# Reshaping an antibody Fv against an XRE family regulator

The target is a bacterial XRE family transcriptional regulator.

Target sequence: MHLQSGETLRALMKQRGFSMARMGRYAGVSQSFIHRLCTGEKRSCKPRTAEHIAEALDVPVSLLFVLKESPTRGRNVHGSSTRKGSAA

Starting Fv, numbered sequentially along each chain: VH: QVQLQESGPGLVKPSETLSLTCTVSGGSINKHNWNWIRQPPGKGLEWIGYIFLKEDLDYNPSLKSRVSISTDTSKNQFSLKLSSVTAADTAVYYCVRAGELPTGDDDEDSVNALDIWGQGTMVTVSS VL: DIQLTQSPSFLSASVGDRVTITCRASQGVSNLLAWYQQKPGKAPNLLIYAASFLHSGVPSRFSGSGSGTEFTLTISSLQPEDFATYYCQQYRSDPLTFGQGTKLEIK

All structures and outcomes here are computed predictions rather than measurements, and real binding may differ.

## 1. Heavy-chain Asn112→Asp

Predicted binding improves after heavy-chain Asn112→Asp. This CDR-H3 residue still rests on target Ser30 and hydrogen-bonds to the backbone of target Gln31, and now also packs against Gln31. The extra negative charge plausibly suits this basic surface, although light-chain Asp94 loses its salt bridge to target Arg22. The substitution is kept.

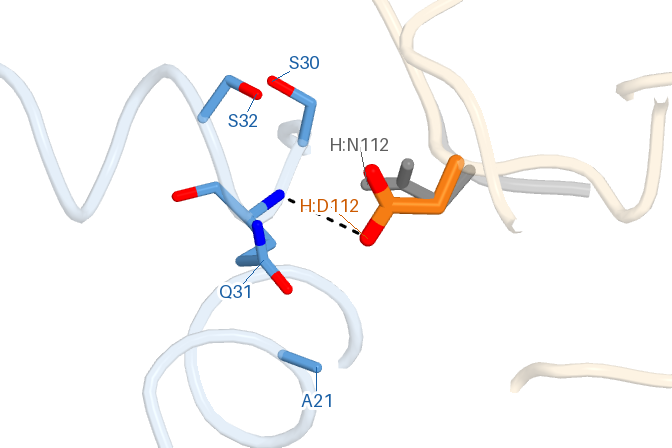
Heavy-chain Asn112→Asp, with the old side chain gray, the new one orange, and target Ser30, Gln31 and Ser32 blue. Each close-up shows one of several predicted models, with close polar atoms joined by dashes; only those that persist from model to model count as bonds in the text.

## 2. Heavy-chain His32→Tyr and Tyr50→Leu

Together, heavy-chain His32→Tyr and Tyr50→Leu are a predicted improvement over the best design so far. Position 32, in CDR-H1, only grazes the target either way. In CDR-H2, Leu50 keeps contact with target Ala21 but gives up the hydrogen bond to target Ser19, while heavy-chain Asp58 gains a salt bridge to target Arg25. The smaller leucine may make room for that pairing, but neither substitution is isolated. Both are carried forward.

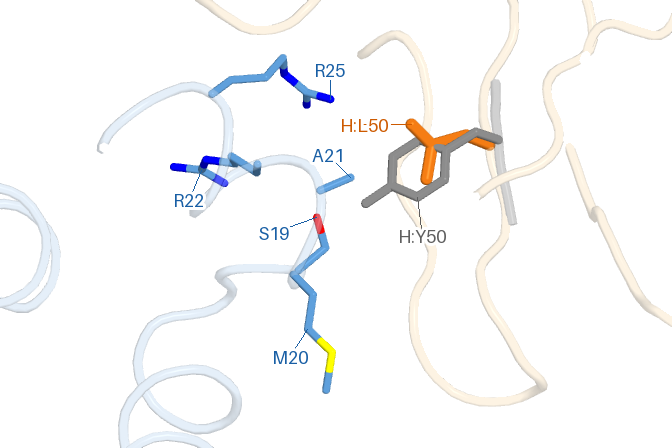
Heavy-chain Tyr50→Leu beside target Ser19, Ala21 and Arg25.

## 3. Heavy-chain Asp58→Trp and Asp112→Gln

Combining heavy-chain Asp58→Trp and Asp112→Gln sharply weakens modelled affinity. Trp58 lies against target Arg22, forfeiting the aspartate's bonds to target Ser19 and Arg25. The longer Gln112 hydrogen-bonds to the target backbone at Ala21 and Val29 instead of Gln31, and heavy-chain Glu100 loses its salt bridge to target Arg36. Lost charge pairing is a likely cause, and the mutant is dropped.

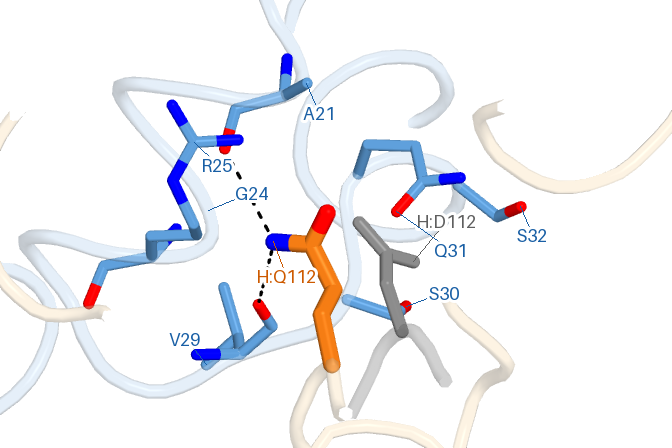
Heavy-chain Asp112→Gln among target Ala21, Arg25, Val29 and Gln31.

## 4. Heavy-chain Asp107→Tyr and Asp112→Asn

The mutant with heavy-chain Asp107→Tyr and Asp112→Asn is expected to bind less readily than the best design so far. In CDR-H3, Tyr107 trades a salt bridge with target Lys42 for packing against target Phe33 and Arg36. Asn112 undoes the earlier favorable substitution, so the tyrosine's own effect is uncertain. Neither is kept.

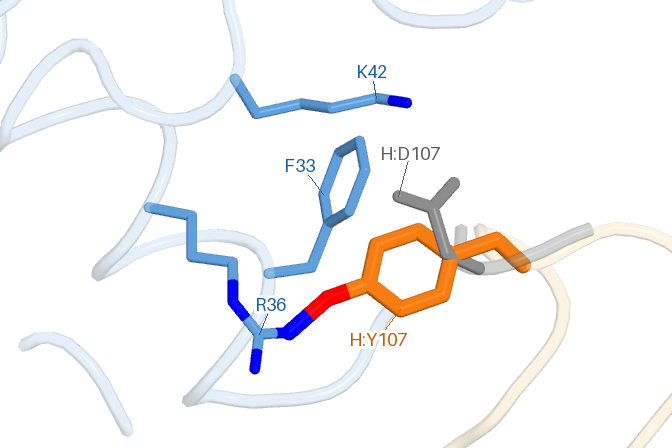
Heavy-chain Asp107→Tyr with target Phe33, Arg36 and Lys42.

## 5. Light-chain Ser30→Lys

With light-chain Ser30→Lys, predicted affinity is maintained. The CDR-L1 serine has no lasting contact, and lysine merely brushes target Tyr26 and His52. The position seems too peripheral to matter much, and serine stays.

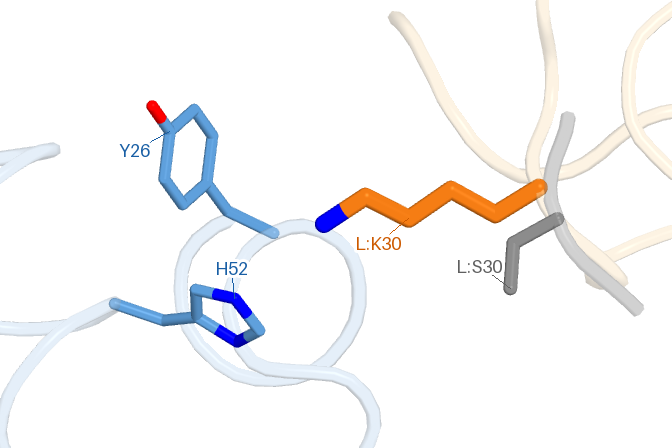
Light-chain Ser30→Lys near target Tyr26 and His52.

## 6. Heavy-chain Ser110→Thr and light-chain Tyr91→Phe

After heavy-chain Ser110→Thr and light-chain Tyr91→Phe, computed binding improves. Thr110 preserves serine's backbone and side-chain hydrogen bonds to target Ser30, and either ring at CDR-L3 position 91 only skims target Arg25. The contacts do not explain the gain, though the branched threonine might steady CDR-H3. Both substitutions are carried forward.

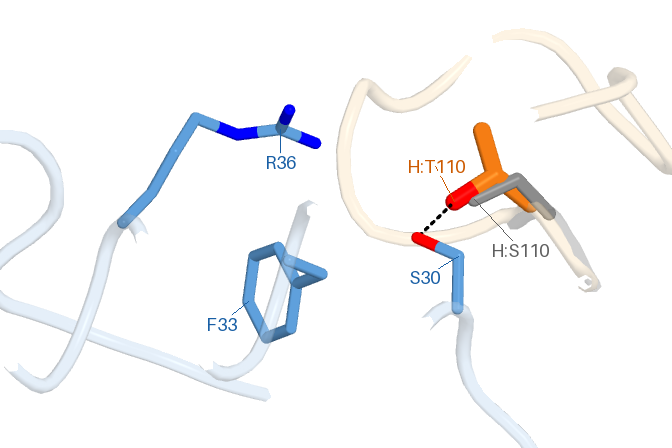
Heavy-chain Ser110→Thr with target Ser30, Phe33 and Arg36.

## 7. Heavy-chain Asp58→His and Asp107→Trp

In predicted binding, heavy-chain Asp58→His with Asp107→Trp is a large step backward. His58 retains the hydrogen bond to target Ser19 but not the salt bridge to target Arg25. Trp107 loses the salt bridge to target Lys42 and lies against target Met1 and Ser44 through Pro47. The Fv shifts, also separating heavy-chain Glu55 from target Lys14 and heavy-chain Asp56 from target Arg10. The new packing apparently cannot repay these lost ion pairs, so both aspartates stay.

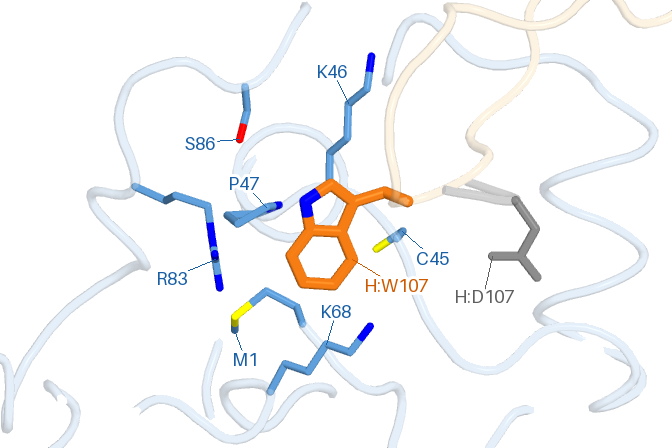
Heavy-chain Asp107→Trp near target Met1, Cys45, Lys46 and Pro47, with the old binder superposed on the new pose.

## 8. Heavy-chain Glu108→Lys and Asp109→Gln

Heavy-chain Glu108→Lys with Asp109→Gln weakens expected affinity. Glu108 normally nestles against target Phe33, Cys45 and Lys46, hydrogen-bonding to target Thr49 and the Lys46 backbone. Lysine largely withdraws, and Gln109 takes over those contacts, but without the aspartate's salt bridge to target Lys46. Although heavy-chain Asp105 now pairs with that lysine, a less acidic loop probably suits this patch less well. The pair is discarded.

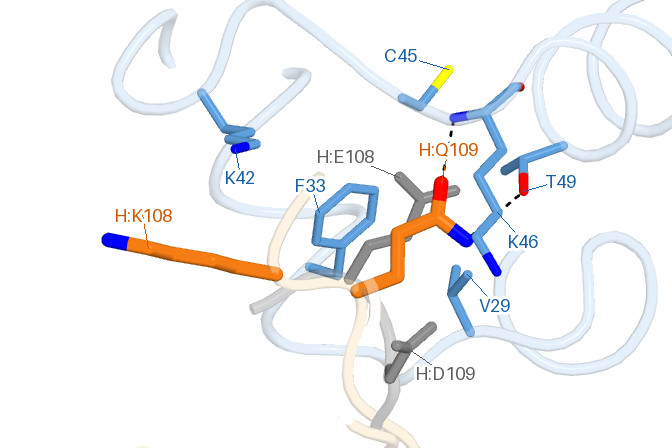
Heavy-chain Glu108→Lys and Asp109→Gln beside target Phe33, Lys42, Lys46 and Thr49.

## 9. Heavy-chain Asp107→Trp and Val111→Asn

For the mutant with heavy-chain Asp107→Trp and Val111→Asn, modelled affinity decreases. Trp107 scarcely reaches target Phe33 and Arg36, and loses the salt bridge to target Lys42 and the backbone hydrogen bond to Arg36. Asn111 replaces valine's glancing contacts with a hydrogen bond to the backbone of target Gly28, which seemingly does not compensate. Neither is retained.

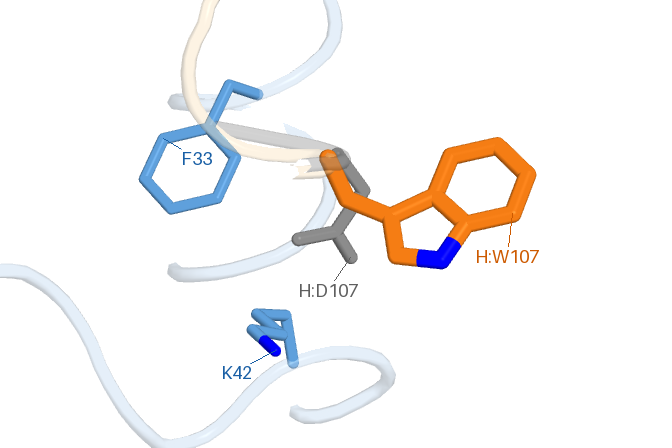
Heavy-chain Asp107→Trp near target Phe33 and Lys42.

## 10. Heavy-chain Asp56→Thr and Asp58→Trp

After heavy-chain Asp56→Thr and Asp58→Trp, predicted binding deteriorates greatly. Asp56 pairs with target Arg10 and hydrogen-bonds to the backbone of target Met20, whereas threonine only grazes target Ser19. Trp58 still hydrogen-bonds to that serine but cannot form the salt bridge to target Arg25. Stripping charge from CDR-H2 is the probable problem, and the mutant is set aside.

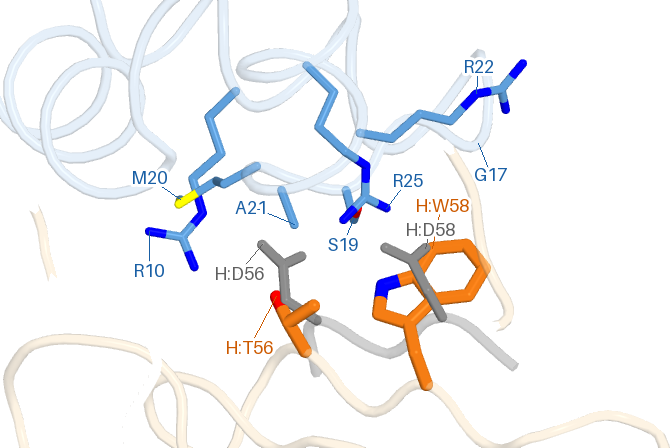
Heavy-chain Asp56→Thr and Asp58→Trp with target Arg10, Ser19, Met20 and Arg25.

## 11. Light-chain Asp94→Tyr

Light-chain Asp94→Tyr is a step backward in computed binding. The CDR-L3 tyrosine lies along target Arg22 and Arg25, replacing a salt bridge to Arg25. That arginine also switches partners from heavy-chain Asp58 to heavy-chain Asp112, suggesting that the bulky ring disturbs the polar network. Aspartate stays.

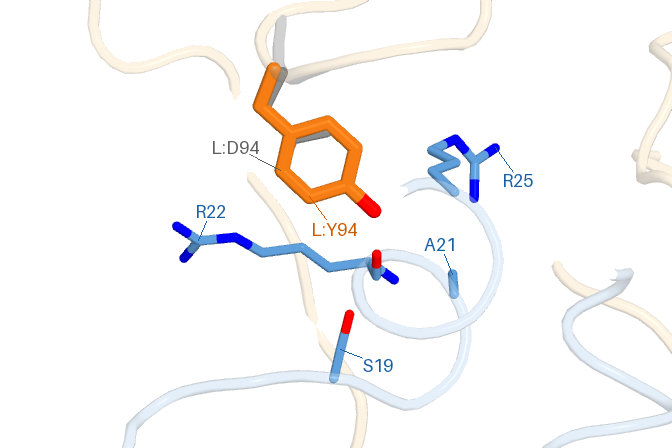
Light-chain Asp94→Tyr beside target Arg22 and Arg25.

## 12. Light-chain Leu32→Gly and Asp94→Asn

Light-chain Leu32→Gly with Asp94→Asn leaves predicted affinity about as it is. Glycine removes a faint CDR-L1 contact with target Arg25. Asn94 exchanges the salt bridge to that arginine for a hydrogen bond and rests against target Arg22. A small polar residue may therefore suffice at 94, unless the substitutions offset each other. They are not adopted.

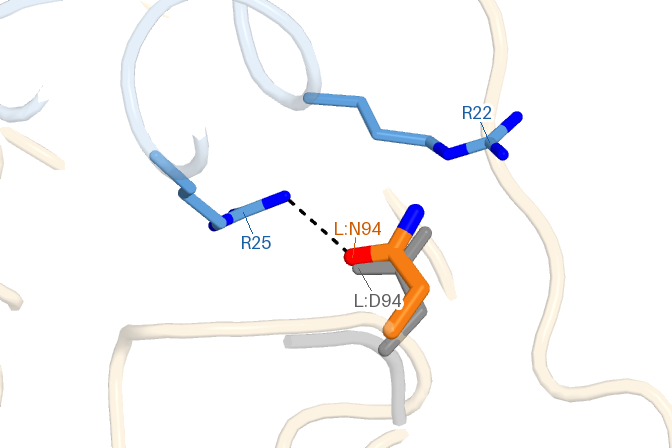
Light-chain Asp94→Asn with target Arg22 and Arg25.

## 13. Light-chain Leu32→Ile

The light-chain Leu32→Ile mutant is predicted to bind less readily than the best design so far. Isoleucine sits closer against target Arg25 than leucine does, but light-chain Leu96 loses its own packing there. The new contact may displace a more useful one, and leucine is retained.

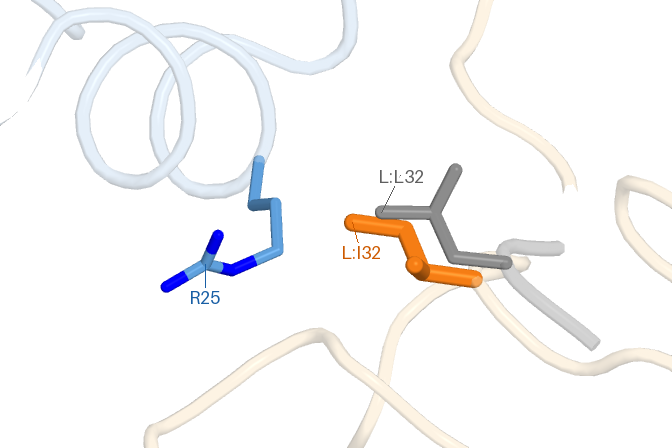
Light-chain Leu32→Ile next to target Arg25.

## 14. Light-chain Phe91→Ala

With light-chain Phe91→Ala, expected affinity holds steady. Alanine, like phenylalanine, has only marginal contact with target Arg25, so the ring appears to contribute little. Phe91 remains in the design.

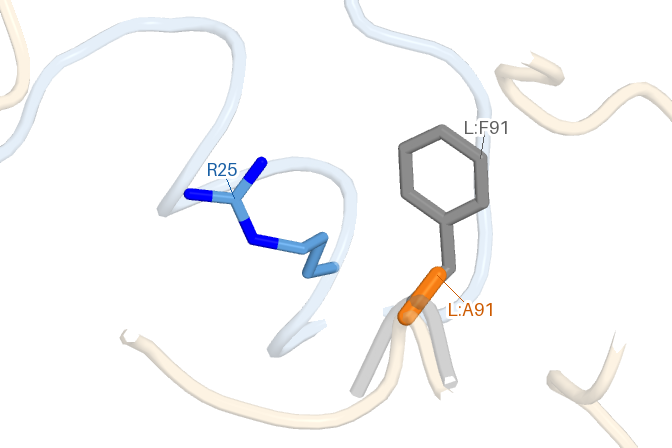
Light-chain Phe91→Ala near target Arg25.

## 15. Heavy-chain Asp56→Leu

After heavy-chain Asp56→Leu, modelled binding deteriorates severely. Leucine still touches target Met20, but cannot accept its backbone hydrogen bond or pair with target Arg10. Neighboring heavy-chain Glu55 also loses its salt bridge to target Lys14. As the side chains are similar in shape, this single substitution points to the carboxylate as the important feature. Asp56 stays.

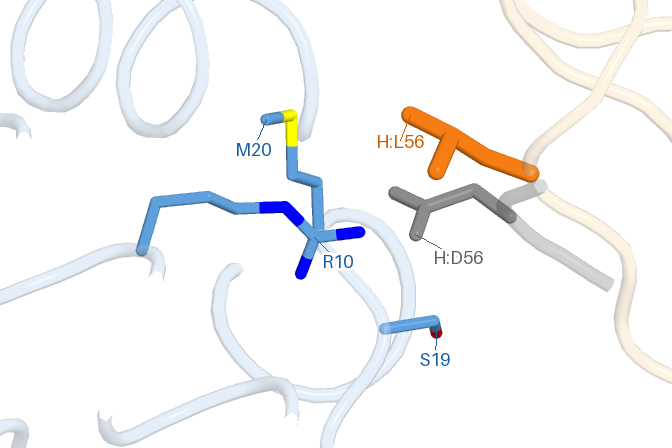
Heavy-chain Asp56→Leu with target Arg10, Ser19 and Met20.

## The final design and what the target wants

The best design overall is mutant 6, predicted to bind far better than the start, with a confidently modelled interface. It carries heavy-chain His32→Tyr, Tyr50→Leu, Ser110→Thr and Asn112→Asp, plus light-chain Tyr91→Phe.

Final Fv: VH: QVQLQESGPGLVKPSETLSLTCTVSGGSINKYNWNWIRQPPGKGLEWIGLIFLKEDLDYNPSLKSRVSISTDTSKNQFSLKLSSVTAADTAVYYCVRAGELPTGDDDEDTVDALDIWGQGTMVTVSS VL: DIQLTQSPSFLSASVGDRVTITCRASQGVSNLLAWYQQKPGKAPNLLIYAASFLHSGVPSRFSGSGSGTEFTLTISSLQPEDFATYYCQQFRSDPLTFGQGTKLEIK

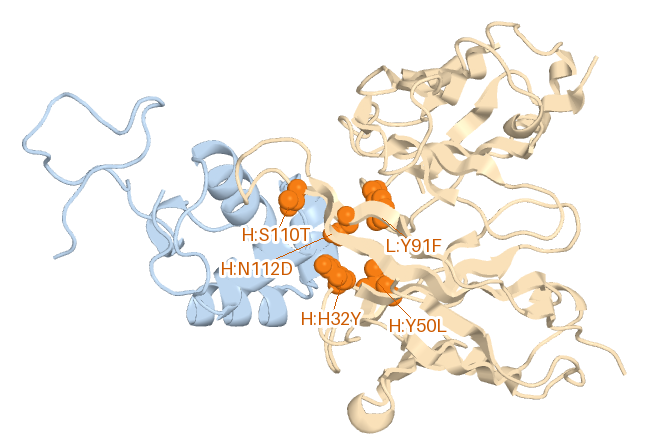
The final complex, with the target pale blue, the binder pale orange, and side chains that differ from the start as orange spheres.

The predictions favor an acidic heavy chain facing this basic target. In CDR-H2, they favor Asp56 against target Arg10 and the Met20 backbone, and Asp58 against target Ser19 and Arg25. In CDR-H3, they favor Asp107, Glu108 and Asp109 around target Lys42, Lys46 and Thr49, and Asp112 at target Gln31. The evidence is cleanest for heavy-chain 56 and 112, since the other acids change only in pairs.

Heavy-chain Leu50 on target Ala21 and Thr110 on target Ser30 each belong to a favorable pair. Heavy-chain Asn33 and Phe52 around target Gln31, and heavy-chain Glu100 at target Arg36, also line the interface but are untested.

Around target Arg25, the models favor a small acidic or polar residue at light-chain 94 and undisturbed packing by light-chain Leu96, while light-chain 30 and 91 look tolerant. They disfavor tyrosine at light-chain 94, isoleucine at light-chain 32 and, above all, trading the CDR-H2 carboxylates for neutral or bulky side chains.